The target is the DNA-binding transcriptional regulator ModE from the PVC group.

Target sequence: MKLHVRIALATARDEEFCGAGVLELLAGIARHGSIQQAARDMGLSYVKALRILNQTEKELGLALLERRKGGAQRGSTALTPTARRFVRDFTRLRATIQKSAQQAFRPFQRVYERKKETR

Starting nanobody, numbered sequentially along the chain: DVQLVESGGGLVQAGGSLGLSCAASGTIYSIIGMGWYRQAPGKQREMVATSILGVDEVYADSAKGRFTISRDNAKNTVYLQMNSLKPEDTAVYYCNYDGRTFDGRLRNYWGQGTQVTVSS

The two are predicted to dock like this:
């Protein structure tokens, strides 16, 4: 028996706007320098990826992406410094919640998990 | 099914070095974040070092200049090189991953921990 914990940020109207999918999309953009390539890796259309990013930017009040203006990667897409801080902070929040959830789960698990036969 | 296994802990004299590793058993295909945390007896768990997006490495002030996080994405393994160890570094060290599994979901995983003891 394992506890799955799903963590997402939602609006006051209970509309989820940032969870595992947004984190994965942002990580793909940082890795590829391209929204299109990151979306392809996730099986998303480019248009759907843009809608997700725009909604996330709107709800956070943060610019997530910027264009590189120079160097070998000129014209590629990067995360803003604010977006990188957000990804770091949200990842740490997820780690903290997961630890607390597993600690709370242990006594529940002891009552309801069928024990494996020990040999 | 994913388990994180820390190794490399042990007893070391002050001023010594240890290298920790954390390998994911099972399938994590995409790692967004990995990090090392520690918990000393009677203290809260604290971040030691994190590597987010593969480009942002952040260290606790107590670890800066002495500890180095690194990773091997092909092996889904994260490392922590600890140099100039002090008795205050004595703790259970845990790894944490945010990674994508075969079911296509990003999940957060904790290892079970490895004891590091630094003697005077």
């Amino acid at each position: 028996m394992k506890l799955h914990v799903r963590i997402a940020l939602a609006t006051a109207r209970d509309e989820e706007f940032c969870g595992a999918g947004v984190l994965e999309l942002l990580a793909g953009i940082a890795r590829h320098g391209s929204i299109q390539q990151a979306a392809r890796d996730m099986g998303l259309s480019y248009v759907k990826a843009l809608r997700i990013l725009n909604q996330t930017e709107k709800e956070l009040g943060l610019a997530l992406l910027e264009r590189r203006k120079g160097g070998a990667q000129r014209g590629s897409t990067a995360l803003t410094p604010t977006a990188r801080r957000f990804v770091r902070d949200f990842t740490r929040l997820r780690a903290t919640i997961q630890k607390s959830a597993q600690q709370a789960f242990r006594p529940f698990q002891r009552v309801y998990e069928r024990k494996k036969e020990t040999r | 099914d994913v388990q994180l296994v820390e190794s490399g802990g042990g007893l070391v004299q002050a001023g010594g070095s240890l290298g920790l590793s954390c390998a994911a058993s099972g399938t994590i295909y995409s790692i967004i974040g990995m990090g090392w945390y520690r918990q000393a007896p009677g203290k809260q768990r604290e971040m030691v070092a994190t590597s987010i997006l593969g480009v942002d490495e952040v260290y606790a002030d107590s670890a800066k200049g002495r500890f180095t996080i690194s990773r091997d994405n092909a092996k889904n393994t994260v490392y922590l090189q600890m140099n100039s160890l002090k008795p205050e570094d004595t703790a259970v060290y845990y790894c944490n991953y945010d990674g994508r599994t075969f079911d296509g979901r990003l999940r957060n995983y904790w290892g079970q921990g490895t004891q590091v003891t630094v003697s005077s």

All structures and binding effects described here come from predictions, not measurements.

The first variant changes S to T at position 30, in CDR1 of the binder, where the serine makes no consistent contact with the target. Its predicted association with the target is on par with that of the starting design, which remains the current lead. T30 only grazes target R31, so the added methyl group probably contributes little.

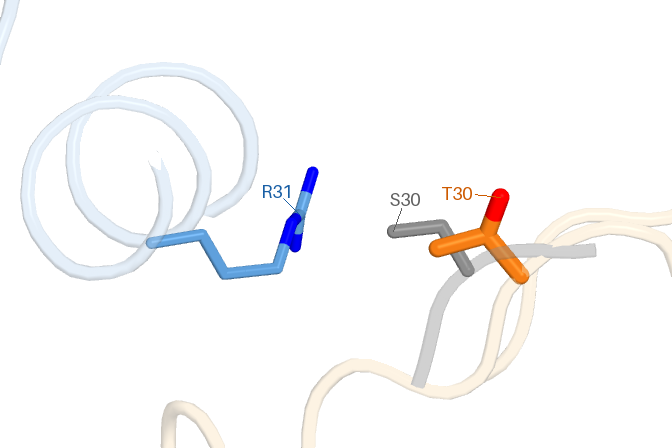
S to T at position 30 with target R31, showing the old side chain in gray, the new one in orange and the target in blue. Only one of the repeated predictions is pictured each time, with dashes for its possible hydrogen bonds; the text follows the consensus of the predictions, so the two can differ.

The change of R to N at position 100 replaces a CDR3 arginine that lies against target E24 and forms a salt bridge with it. Predicted binding shows a large decrease, and the change is dropped. The variant has no reliable placement on the target. Asparagine is short and neutral, so loss of the charge pair is a likely cause.

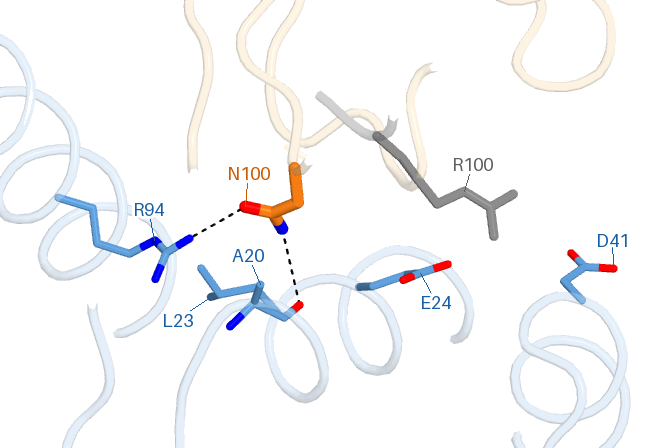
R to N at position 100, with target A20, L23, E24, D41 and R94.

Also in CDR3, N to D at position 108 alters a residue that rests on target A95 and Q98. The computed effect on binding is strongly negative, and N108 stays. No dependable binding mode emerges. Since the two side chains are similar in shape, the new charge or the lost amide may be responsible.

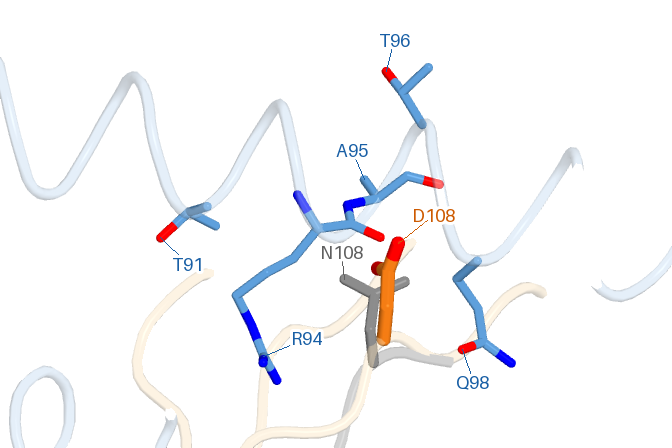
N to D at position 108, overlaid on the earlier pose, with target T91, R94, A95, T96 and Q98.

In CDR2, L to V at position 53 shortens a side chain that contacts the target's helical residues A27, A30 and V87. With valine in place, predicted binding falls sharply, so leucine is retained. The complex cannot be modelled with confidence. Valine branches close to the backbone and probably cannot reach across this nonpolar patch.

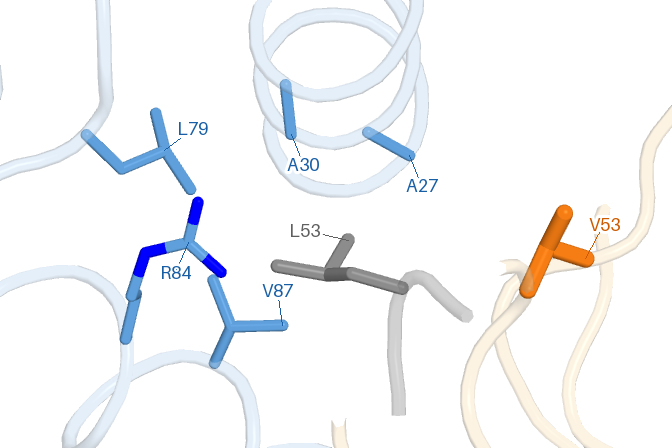
L to V at position 53, overlaid on the earlier pose, with target A27, A30, L79, R84 and V87.

The next variant carries T to R at position 50, a CDR2 site in marginal contact with target R92. Set against the current lead, it is predicted to be a much weaker binder and is discarded. Its position on the target is uncertain. A long, positive side chain near target R92 could cause both crowding and repulsion.

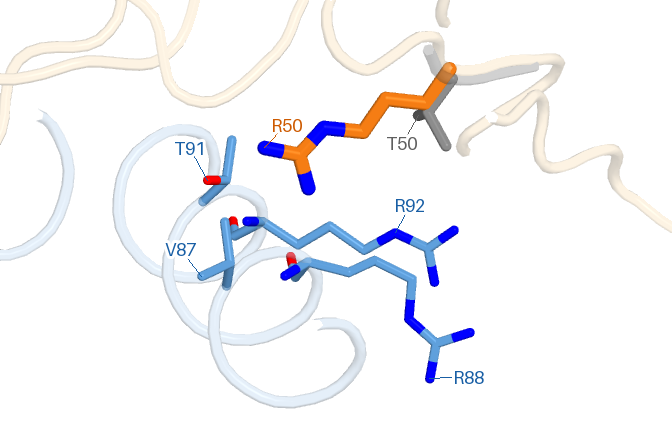
T to R at position 50, overlaid on the earlier pose, with target V87, R88, T91 and R92.

The change of V to W at position 55 enlarges a CDR2 residue that just brushes target R84. Modelled association is strongly disfavored relative to the current lead, which keeps V55. No well-defined complex results. The indole ring may be too bulky here, although the valine's faint contact offers little explanation.

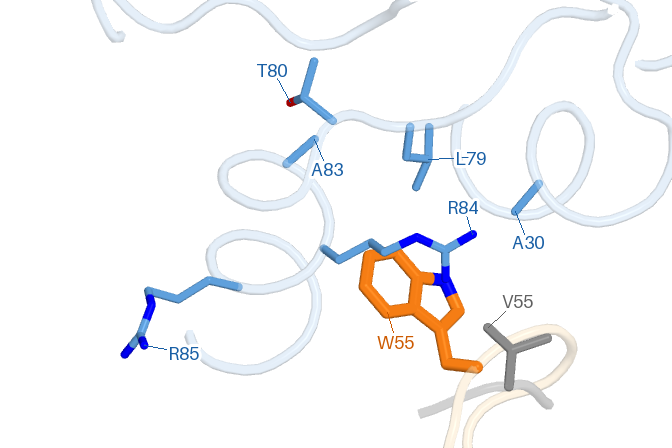
V to W at position 55, overlaid on the earlier pose, with target A30, L79, T80, A83, R84 and R85.

In CDR3, R to K at position 107 replaces an arginine that lies against target H4 and hydrogen bonds to it. The prediction is a large decrease in binding, and R107 remains. The variant does not settle into a credible pose. Lysine preserves the charge, which suggests that arginine's reach or its flat, hydrogen-bonding guanidinium group matters in this design.

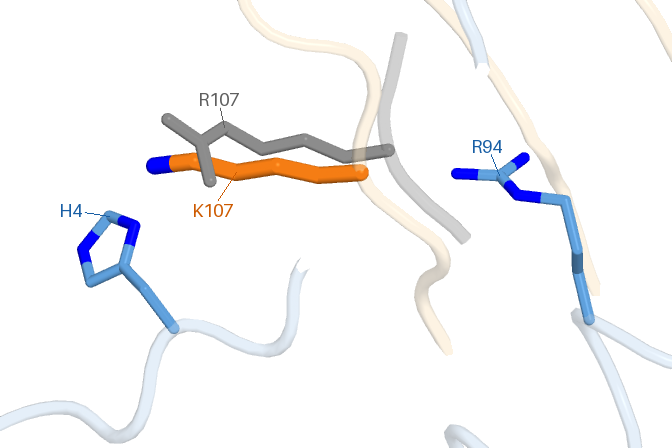
R to K at position 107, with target H4 and R94.

The change of N to Y at position 108 puts an aromatic ring where the CDR3 asparagine meets target A95 and Q98. Its predicted effect on binding is strongly negative, and it is not adopted. New contacts cannot be assigned reliably. Together with the aspartate result, this suggests a preference for a compact, neutral side chain.

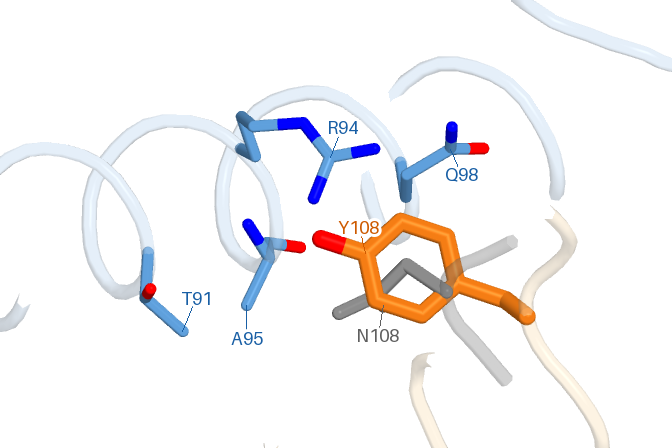
N to Y at position 108, with target T91, R94, A95 and Q98.

Another CDR3 variant, D to L at position 98, replaces the binder's salt-bridge partner for target R94. With leucine in place, computed binding falls steeply, and the current lead is unchanged. No trustworthy pose is found. A nonpolar side chain presumably leaves the target arginine without a countercharge at the interface.

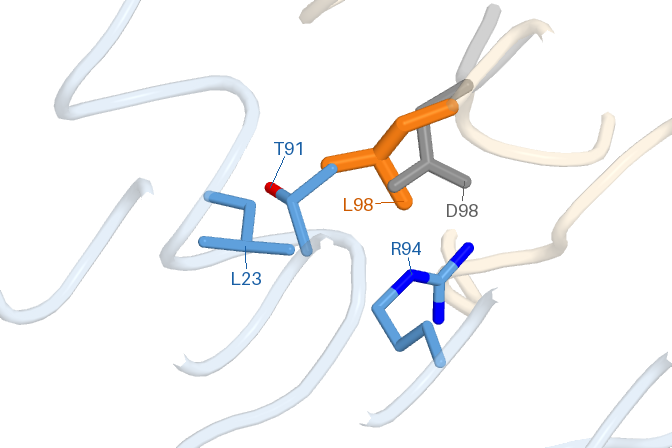
D to L at position 98, overlaid on the earlier pose, with target L23, T91 and R94.

In CDR1, Y to M at position 29 changes a residue with no persistent target contact. This variant is predicted to be a stronger binder than the current lead and takes its place. M29 makes no regular contact either, but binder V55 now packs against target R84. The benefit may be indirect, perhaps through loop conformation, since contacts at position 29 do not explain it.

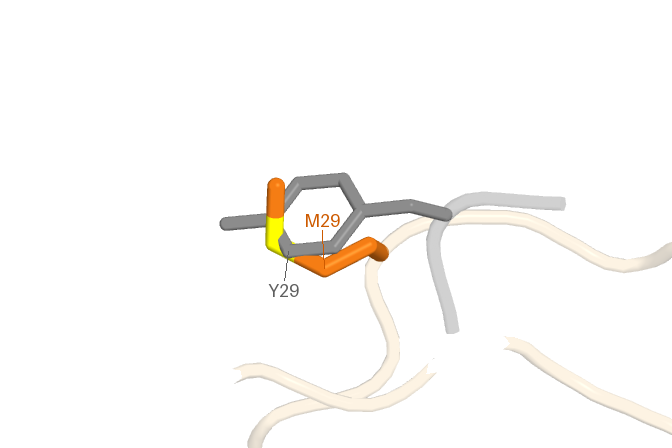
Y to M at position 29, with no target residue near enough to be drawn.

On the M29 background, D to E at position 98 lengthens the CDR3 acid that pairs with target R94. Predicted association is favored over the current lead, and E98 is carried forward. The salt bridge persists while the pose shifts. Binder S30 gains a hydrogen bond to target E24 and contacts both E24 and D41. Binder framework residue R45 leaves target K99, and binder I52 loses contact with target R88. The extra methylene plausibly preserves the charge pair in an orientation that engages CDR1 and separates two positive side chains.

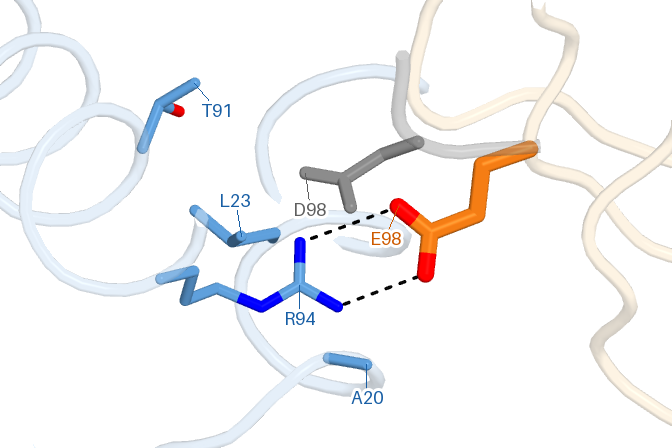
D to E at position 98, with target A20, L23, T91 and R94.

The change of S to L at position 30 replaces the CDR1 serine that now hydrogen bonds to target E24 and touches D41. Modelled binding shows a large decrease, so S30 is kept. The bound arrangement is poorly defined. Leucine adds bulk and lacks the hydroxyl shared by serine and threonine, which may explain the loss, although the threonine result belongs to the earlier pose.

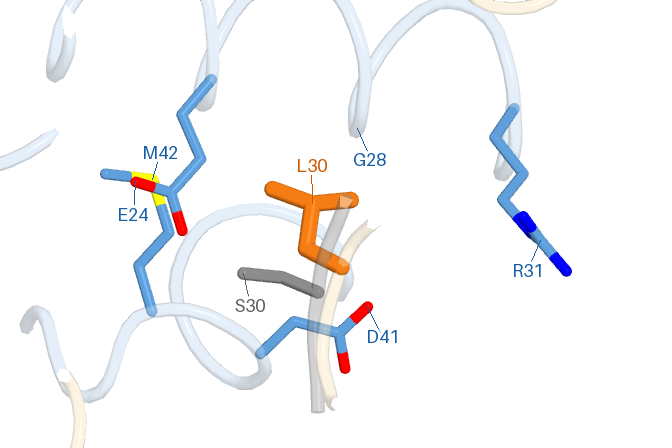
S to L at position 30, with target E24, G28, R31, D41 and M42.

In CDR3, E to T at position 98 exchanges the glutamate paired with target R94 for a short, neutral residue. The expected effect on binding is strongly negative, and E98 stays. The variant cannot be placed with confidence. Both acids support a salt bridge, whereas leucine and threonine cannot, so negative charge appears to be the requirement.

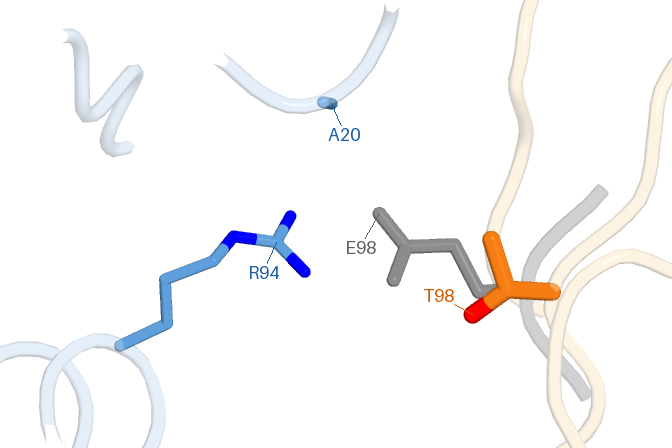
E to T at position 98, overlaid on the earlier pose, with target A20 and R94.

The change of E to A at position 57 trims a CDR2 residue that only skims target R88. With alanine in place, predicted binding rises greatly, and this variant becomes the current lead. A57 itself remains in marginal contact, but its neighbours rearrange. Binder I52 regains target R88, and binder L53 gains target A27 and L79 while leaving R31. Binder S30 loses target D41, and binder V55 loses target L79. A small residue may let CDR2 seat its hydrophobic side chains more favorably.

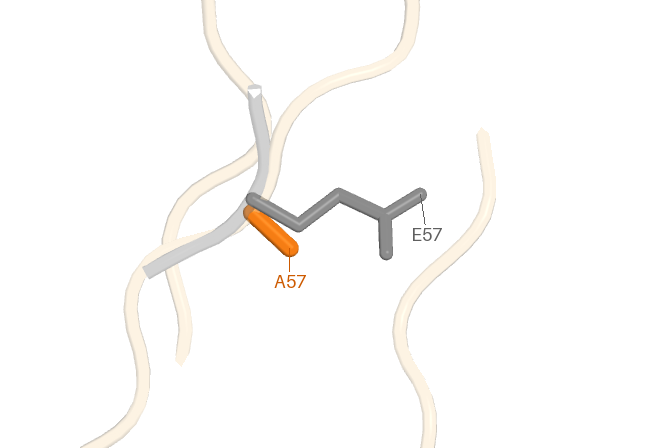
E to A at position 57, with no target residue near enough to be drawn.

Next to that site, D to F at position 56 replaces a CDR2 aspartate that forms salt bridges with target R84 and R88 and lies against the latter. Compared with the current lead, the variant is a far weaker binder in the prediction and is set aside. F56 contacts target A27, L79, R84 and V87 in a shifted pose. Binder D1 pairs with target K2, and binder Y37 meets target A95 and K99, but binder S30 and I32 lose target E24 and A20, respectively. The new contacts apparently cannot repay the lost arginine pairing and CDR1 contacts.

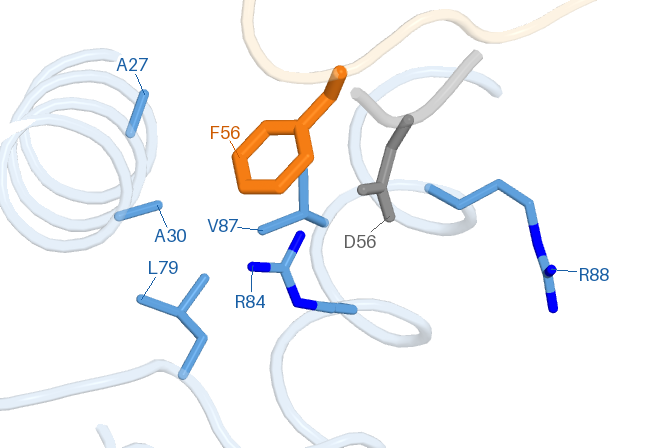
D to F at position 56, with target A27, A30, L79, R84, V87 and R88.

Also in CDR2, I to S at position 52 alters a side chain nestled against target V87 and R88. Computed association is strongly disfavored relative to the current lead, and I52 is retained. No convincing binding mode is obtained. Serine is probably too small and polar to cover the valine and the aliphatic part of the arginine.

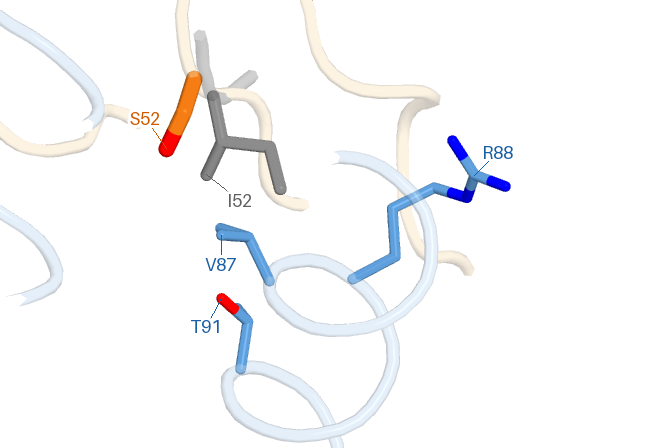
I to S at position 52, overlaid on the earlier pose, with target V87, R88 and T91.

The change of A to Y at position 57 enlarges the CDR2 alanine that lightly touches target R88. Predicted binding undergoes a large decrease, and A57 stays. Y57 touches that arginine just as lightly, and binder S30 regains target D41, so the contacts do not account for the loss. Alanine outperforms both glutamate and tyrosine, consistent with a loop that prefers a small residue here.

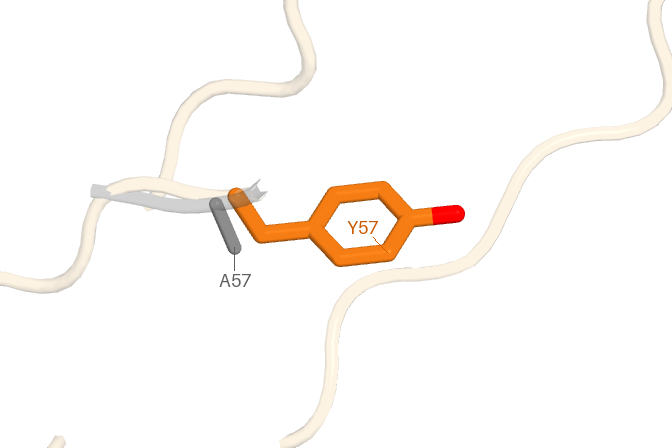
A to Y at position 57, with no target residue near enough to be drawn.

In CDR3, R to V at position 100 replaces the arginine that now rests on target E24 and M42 while forming a salt bridge with E24. The modelled effect on binding is strongly negative, and R100 is kept. The variant's pose is unresolved. Neither polar asparagine nor nonpolar valine substitutes for arginine, suggesting a need for its positive charge, its length or both.

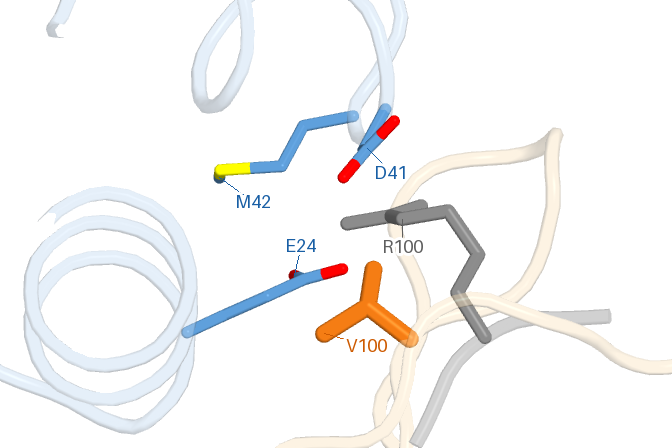
R to V at position 100, with target E24, D41 and M42.

The best design overall combines Y to M at position 29, E to A at position 57 and D to E at position 98. It is predicted to bind far better than the starting nanobody, and its interface is modelled with confidence.

Final sequence: DVQLVESGGGLVQAGGSLGLSCAASGTIMSIIGMGWYRQAPGKQREMVATSILGVDAVYADSAKGRFTISRDNAKNTVYLQMNSLKPEDTAVYYCNYEGRTFDGRLRNYWGQGTQVTVSS

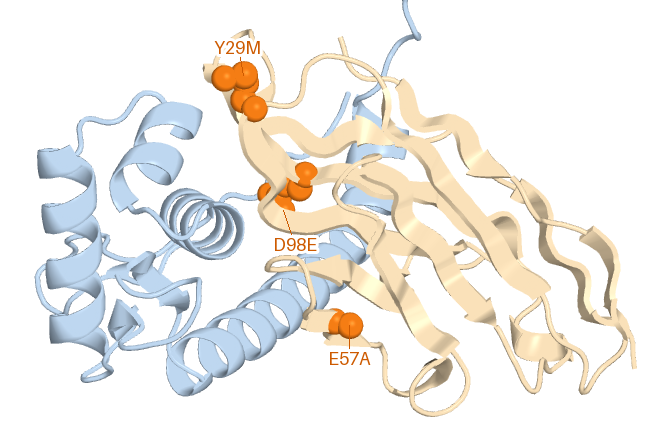
The whole final complex, with the target in pale blue, the binder in pale orange and the side chains that differ from the start as orange spheres.

On this largely helical site, the predictions favor complementary charges around a hydrophobic patch. The binder does best with an acid at position 98 facing target R94, preferably glutamate, with R100 facing target E24, and with D56 pairing with target R84 and R88. Large aliphatic side chains suit binder positions 52 and 53, where I52 covers target V87 and R88, and L53 covers target A27, A30, L79, R84 and V87. A small hydroxyl-bearing residue at position 30 supplies a hydrogen bond to target E24. Binder I32, V58 and L106 add packing, and framework E46 pairs with target K99, although no variant tests these positions.

The predictions also favor methionine at binder position 29 and alanine at 57, apparently for indirect reasons. R107 and N108 are preferred over the replacements tried in the starting design, though neither is among the final interface contacts. The changes to avoid, by these predictions, are those that neutralize the salt-bridge partners at 56, 98 and 100, shorten the hydrophobic residues at 52 and 53, put arginine at 50, or introduce bulky side chains at 30, 55 or 57.